The target is a class I SAM-dependent methyltransferase.

Target sequence: MNDLDIFLKLLNNYLEKFNTLSGKYDRTINNYLELESLIDEYSSFIINTRNQEMWEKLQQQENCDLNQLIVSLREKSSRCVAIMEKYRALKLLSGVVEMTDYFKNIESCIAKEFGSFQITSNSKVLLVGSGSFPMTPLLIAKRTGAEVVGIDIDDEAIELGLGVVERLGTGLNIRLEKVSVENLDFTKDATHIICSSTVKEKYNILEQLHTLTNDNVVVAIRYGDQLKSLFNYPSKEVDKQKWNKIDDILRPDDVFDIELYRKV

Starting nanobody, numbered sequentially along the chain: EVQLQASGGGLVQAGGSLRLSCAASRSISSLRPMGWYRQAPGKQRELVASIISDRYTYYPDSVKGRFAISRDNAENTVYLQMNSLKPEDTAVYYCNTREGLDKQFWGQGTQVTVSS

A model of the two together, with the target as the first chain:
Amino acid sequence: MNDLDIFLKLLNNYLEKFNTLSGKYDRTINNYLELESLIDEYSSFIINTRNQEMWEKLQQQENCDLNQLIVSLREKSSRCVAIMEKYRALKLLSGVVEMTDYFKNIESCIAKEFGSFQITSNSKVLLVGSGSFPMTPLLIAKRTGAEVVGIDIDDEAIELGLGVVERLGTGLNIRLEKVSVENLDFTKDATHIICSSTVKEKYNILEQLHTLTNDNVVVAIRYGDQLKSLFNYPSKEVDKQKWNKIDDILRPDDVFDIELYRKV
Amino acid sequence: EVQLQASGGGLVQAGGSLRLSCAASRSISSLRPMGWYRQAPGKQRELVASIISDRYTYYPDSVKGRFAISRDNAENTVYLQMNSLKPEDTAVYYCNTREGLDKQFWGQGTQVTVSS
Repeated sequence: MNDLDIFLKLLNNYLEKFNTLSGKYDRTINNYLELESLIDEYSSFIINTRNQEMWEKLQQQENCDLNQLIVSLREKSSRCVAIMEKYRALKLLSGVVEMTDYFKNIESCIAKEFGSFQITSNSKVLLVGSGSFPMTPLLIAKRTGAEVVGIDIDDEAIELGLGVVERLGTGLNIRLEKVSVENLDFTKDATHIICSSTVKEKYNILEQLHTLTNDNVVVAIRYGDQLKSLFNYPSKEVDKQKWNKIDDILRPDDVFDIELYRKV
Repeated sequence: EVQLQASGGGLVQAGGSLRLSCAASRSISSLRPMGWYRQAPGKQRELVASIISDRYTYYPDSVKGRFAISRDNAENTVYLQMNSLKPEDTAVYYCNTREGLDKQFWGQGTQVTVSS
């Protein structure tokens, strides 16, 4: 069995594990350890340079089964990330984990993500796909004092996320709403918009935002190409008459990258 | 600020049941967890049940299947139904809710004693 065959078997094994563990979510924390371990392992796999090289070789040897495997892995791993956020929310809210130093650890992780994206206390920040554990909007509100709104269309995500915000966001200018961008008054006044890497429709949303937002908005799209596309929805071409890509922040030690857009 | 008042403790034979009640002095958001802890002599206080909303519950393995937490938001009350009680369940039971990162509100304890 050659190295590429071994690599393909590894990818199929991850898919089987994601399928199995996504089915175990029962609105409790009973099964969180197995999923946490799998996500940690997969994240390390995605950022490993040798695996990125094997991925490039595999793509050169085109076959139809690979395309189906890619789509399935992306969809199932993204679902498992959403489930892991639910587990994290439930662990916090149930009192199983004491969170006295929680912000210290997370703040160090976020600093690298915002180095090229200037948000101030006067900013109005919209986070699309805020999820069940809305850490990005919480840290933005904490670091900057900006007005932050997170949105999601998933009922459970909003319910759990509201609990997390109540627990971790006391005194911060942050709220969550179950709504789409076109039905939110805040959208027109937003200065910064961030689309989560797991929002499948993020480029369709970017198209919608052109008419919904003011001319000074900056939109950050979280994405993953190449090997990272097995864990993120990949980048797509945008209408260059409507949106100008002003930065492309590649993050070799992280599972997603960031594109920044402004209106033409 | 909330005040919590726990009641329903007592003496019971092994295999018996008790129902604890915890009344809050005011309405608490359904998204804020309500919980029951216990502390036996010489032991640390431990979580035995937690509920968020009507839907999300947690129990450690030591009580899973025997204890059931429920919440009545209209009455501002949380309940702990304890079945198949064992001498090891003997402890002072406290109800709790949390606000923010570090602020906890505790009820007065209610003694549960399970005789063999």

All structures and binding changes here were predicted computationally, and none was measured in the lab.

The first substitution was Leu101→Asn in the binder's CDR3, where leucine packed against the target's Leu168 and shared a backbone hydrogen bond with Arg167. The variant was expected to surpass the starting design and became the reference. Asn101 only grazed the target's Met99, Arg167 and Thr170, but neighboring Asp102 gained a salt bridge to Arg167. A small polar residue may have let the loop settle differently.

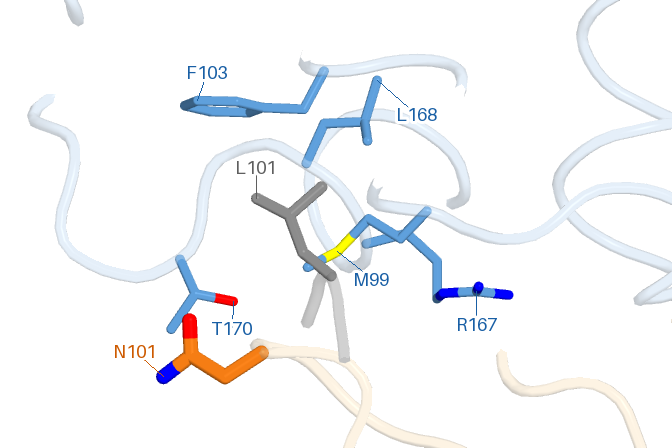
Leu101→Asn, with the old side chain in gray, the new in orange, and target residues including Met99, Arg167, Leu168 and Thr170 in blue. Dashes in these pictures mark polar contacts in a single prediction; the text counts only contacts that most of the models share.

Ser50→Gln changed a CDR2 residue that sat against the target's Ser94 and hydrogen-bonded to its backbone. This pushed predicted binding sharply downward. No reliable pose emerged, perhaps because glutamine was too long for such a close approach.

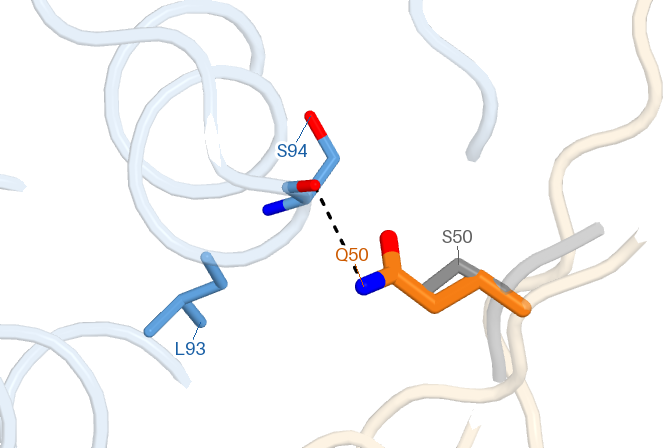
Ser50→Gln beside the target's Leu93 and Ser94.

In CDR1, Leu31→Ile reshaped a side chain resting on the target's Leu162. The variant was predicted to bind tighter and became the reference. Isoleucine kept that contact and added the target's Gly163, suggesting that branching nearer the backbone suited this helix surface.

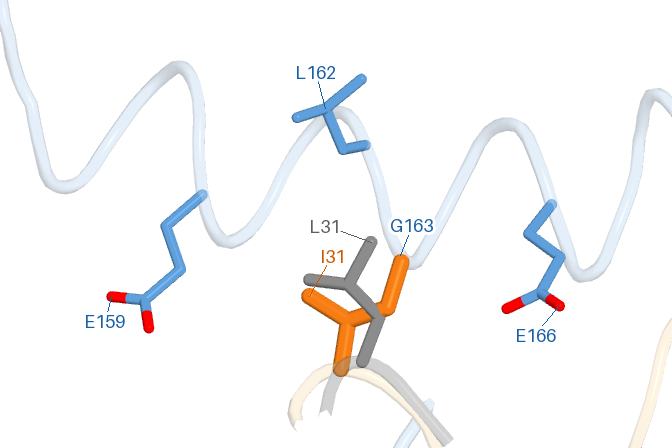
Leu31→Ile with the target's Glu159, Leu162, Gly163 and Glu166.

Tyr58→Phe removed the hydroxyl from a CDR2 ring lying against the target's Ile29 and Val96. Predicted affinity fell steeply. Phenylalanine kept Ile29 but traded Val96 for Leu90 and Ser94. The hydroxyl may have helped position the ring, although it had shown no hydrogen bond to the target.

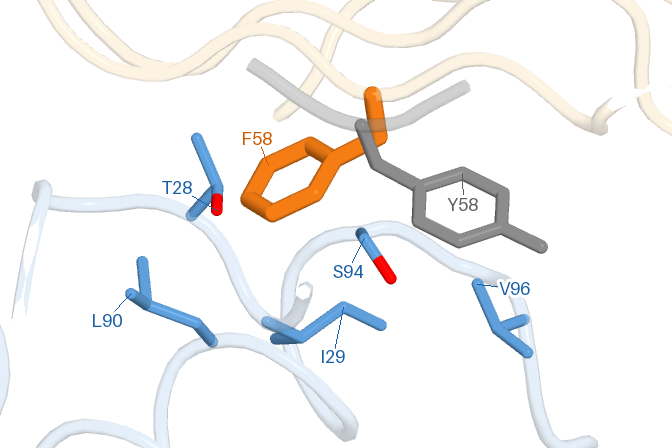
Tyr58→Phe among the target's Ile29, Leu90, Ser94 and Val96.

Asp102→Val replaced the CDR3 acid that paired with the target's Arg167, touched Met99 and lay near Glu98. The variant was expected to fall far short of the reference. Valine found no lasting contact, and the binder's Asn101 lost its packing on Thr170. A hydrophobic side chain probably suited this charged patch poorly.

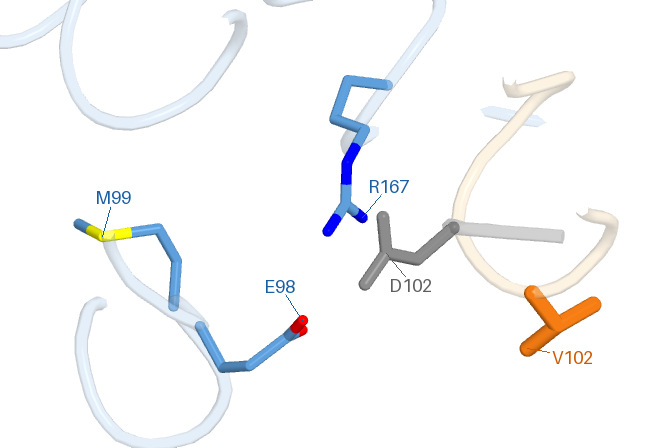
Asp102→Val near the target's Glu98, Met99 and Arg167.

Thr57→Gly removed a CDR2 side chain that only skimmed the target's Arg27 and Thr28. Modelled binding went down. Glycine still brushed Thr28, while the binder's Asn101 lost a backbone hydrogen bond with Arg167. Added flexibility between the binder's Tyr56 and Tyr58 might have been responsible.

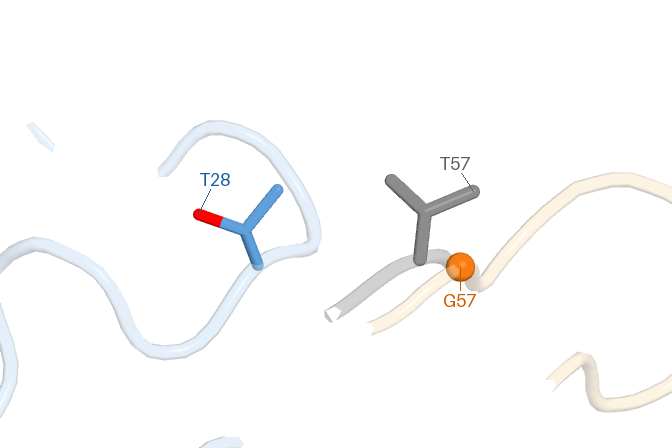
Thr57→Gly beside the target's Thr28.

Ile52→Phe enlarged a CDR2 residue that packed against the target's Leu93. This variant was predicted to bind more tightly and became the reference. The ring kept Leu93 and also reached Glu159, Leu160 and Gly163, while the binder's Ile31 and Tyr56 gave up packing on Gly163 and Glu159, respectively. Phenylalanine seemed to fill the space between the target's helices better.

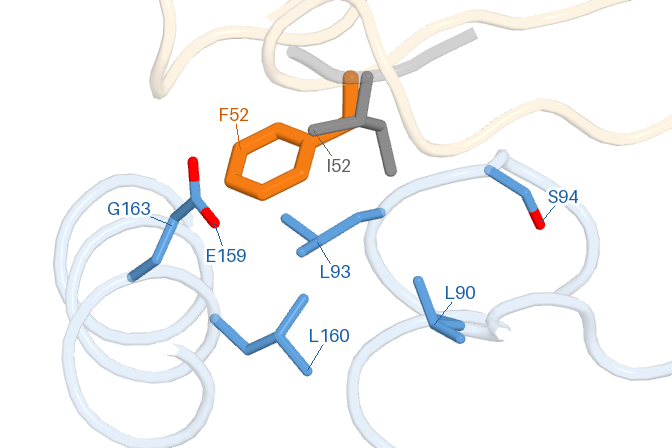
Ile52→Phe with the target's Leu93, Glu159, Leu160 and Gly163.

Gly100→Met added a side chain where CDR3 lightly touched the target's Glu166, Arg167 and Thr170. Computed affinity decreased relative to the reference. Methionine did pack against Thr170, but that may not have made up for losing glycine's backbone freedom.

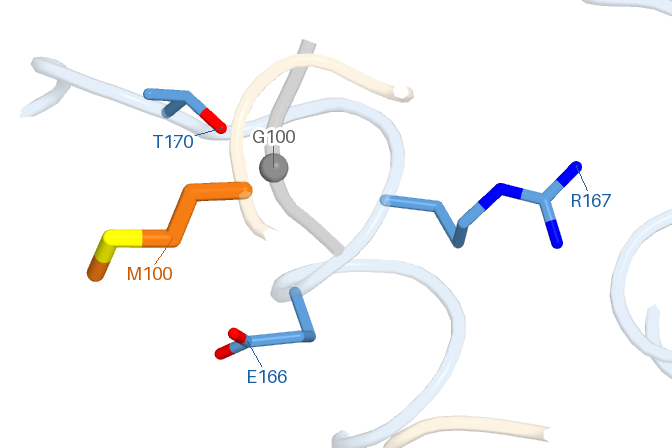
Gly100→Met near the target's Glu166, Arg167 and Thr170.

Glu99→Arg reversed a CDR3 charge that sat close to the target's similarly negative Glu166. The variant was expected to roughly equal the reference and was not kept. Arginine hardly reached Glu166, though the binder's Gly100 gained a backbone hydrogen bond to it. Asp102 lost its salt bridge to the target's Arg167, possibly offsetting any relief from repulsion.

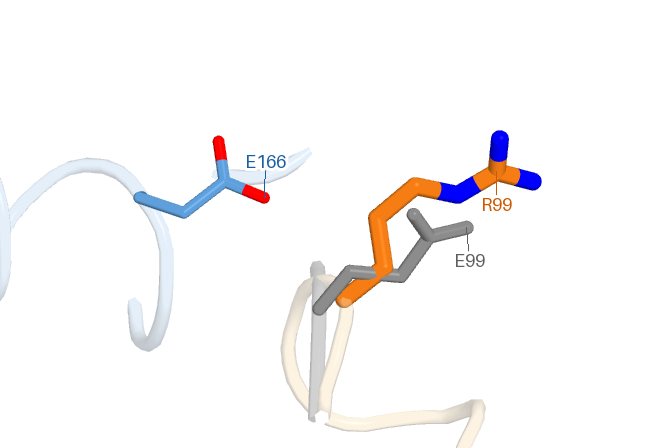
Glu99→Arg beside the target's Glu166.

Arg32→His altered the CDR1 residue that packed against the target's Glu166 and formed a salt bridge with it. Predicted binding hardly moved, so arginine stayed. Histidine kept the packing and made a hydrogen bond instead, suggesting that a full positive charge was optional here.

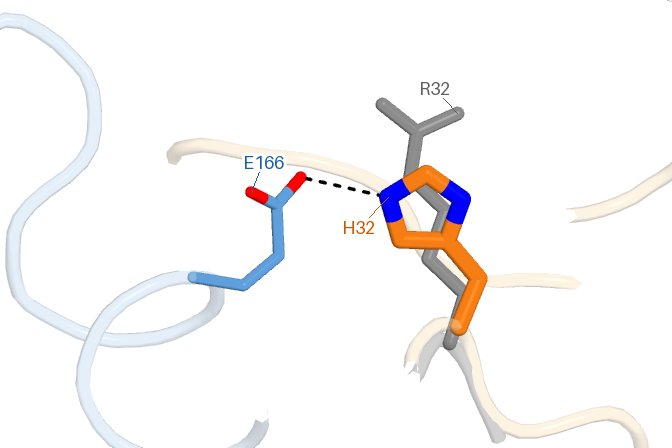
Arg32→His beside the target's Glu166.

Pro33→Val replaced the CDR1 proline resting on the target's Leu93. The variant was predicted to bind far more weakly than the reference. The nanobody adopted a different pose, with valine against the target's Asp215. Proline's rigid ring may have held the loop in the shape needed for the original site.

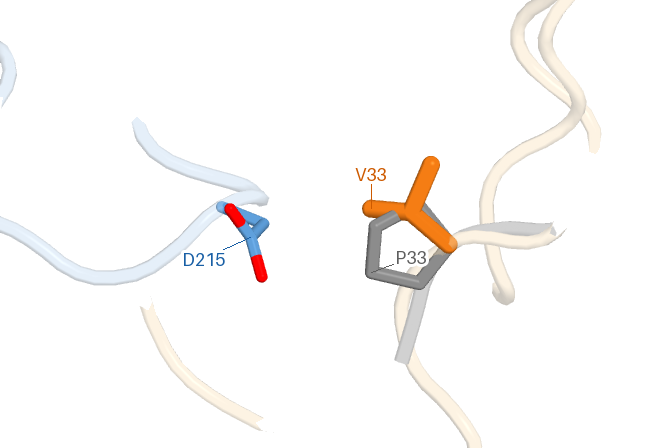
Pro33→Val with the target's Asp215, showing the old binder laid onto the new pose.

Asn101→Asp put a negative charge on a residue that by then packed against the target's Met99 and Thr170. Predicted affinity was about maintained, and asparagine was kept. Aspartate only brushed the target's Arg167, and the binder's Asp102 lost its salt bridge. Either small polar residue apparently served, and that bridge alone seemed unlikely to explain the importance of Asp102.

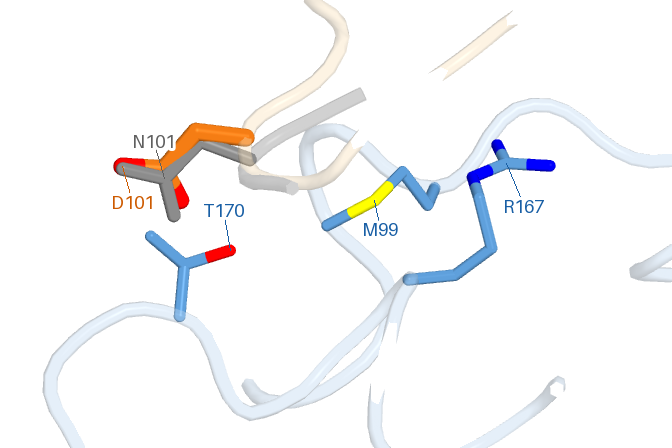
Asn101→Asp near the target's Met99, Arg167 and Thr170.

Tyr58→Arg swapped the ring, now against the target's Ile29, Ser94 and Val96, for a flexible, charged chain. The variant was expected to trail the reference by a wide margin. Arginine touched the same residues, but the binder's Ser50 lost its hydrogen bond to Ser94. Since phenylalanine had also fared badly, this spot probably favored tyrosine's combination of flat ring and polar tip.

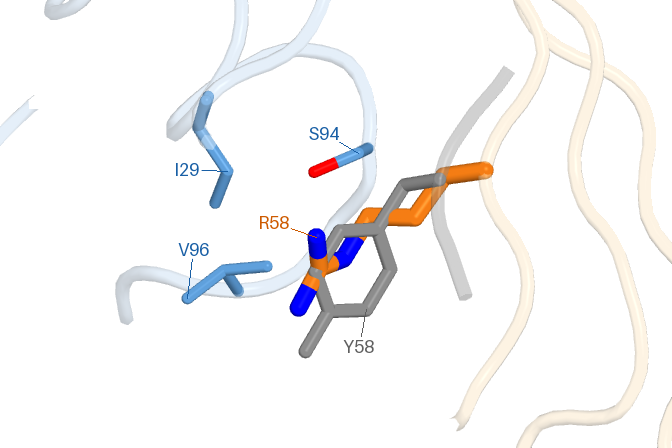
Tyr58→Arg among the target's Ile29, Ser94 and Val96.

Arg55→Ser shortened a CDR2 residue that formed a salt bridge with the target's Glu159 while lying near the like-charged Arg27. This drove predicted binding far lower. Serine made no consistent contact and the pose changed, suggesting that the salt bridge had helped anchor the nanobody despite the nearby positive charge.

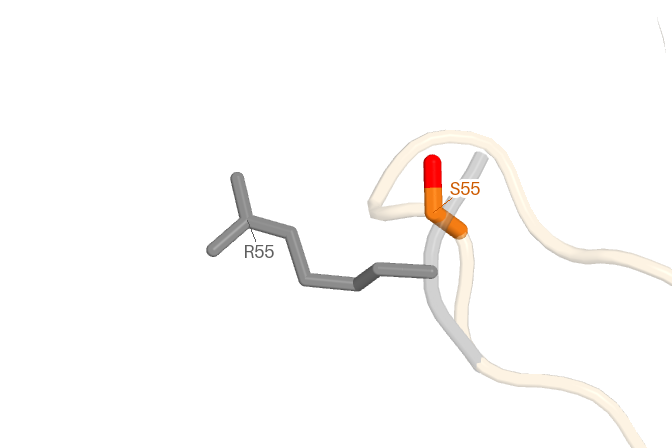
Arg55→Ser, with the old binder laid onto the new pose and no target residue close enough to draw.

The best design carried Leu31→Ile/Ile52→Phe/Leu101→Asn. It was predicted to bind far better than the start, with moderate confidence in the modelled interface.

Final sequence: EVQLQASGGGLVQAGGSLRLSCAASRSISSIRPMGWYRQAPGKQRELVASIFSDRYTYYPDSVKGRFAISRDNAENTVYLQMNSLKPEDTAVYYCNTREGNDKQFWGQGTQVTVSS

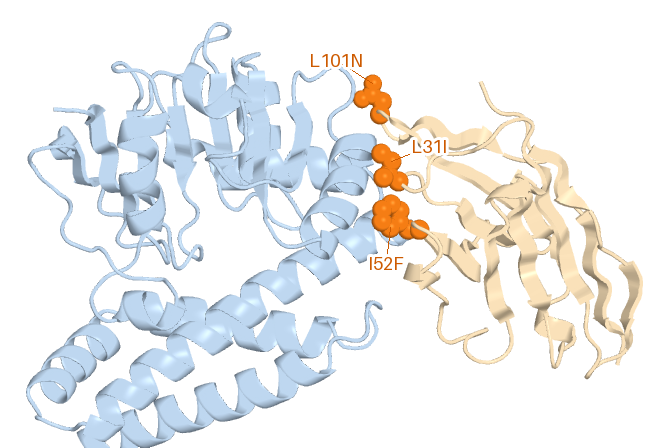
The whole final complex, with the target in pale blue, the binder in pale orange, and side chains that differ from the start as orange spheres.

For this target, the predictions favored an interface built around CDR2: a small Ser50 against the target's Ser94, an aromatic Phe52 spanning Leu93 and Leu160, Arg55 paired with Glu159, and Tyr58 over Ile29 and Val96. The binder's Ser53 and Tyr56 also hydrogen-bonded to Glu159, but neither was varied.

In CDR1, the predictions favored a branched Ile31 on the target's Leu162, a rigid Pro33 on Leu93, and arginine or histidine at position 32 facing Glu166. In CDR3, they favored Gly100, a small polar residue at 101, and Asp102 near the target's Arg167. They argued against lengthening Ser50, shortening Arg55, replacing Pro33 or Tyr58, putting glycine at 57, and placing hydrophobic side chains at binder positions 100 to 102.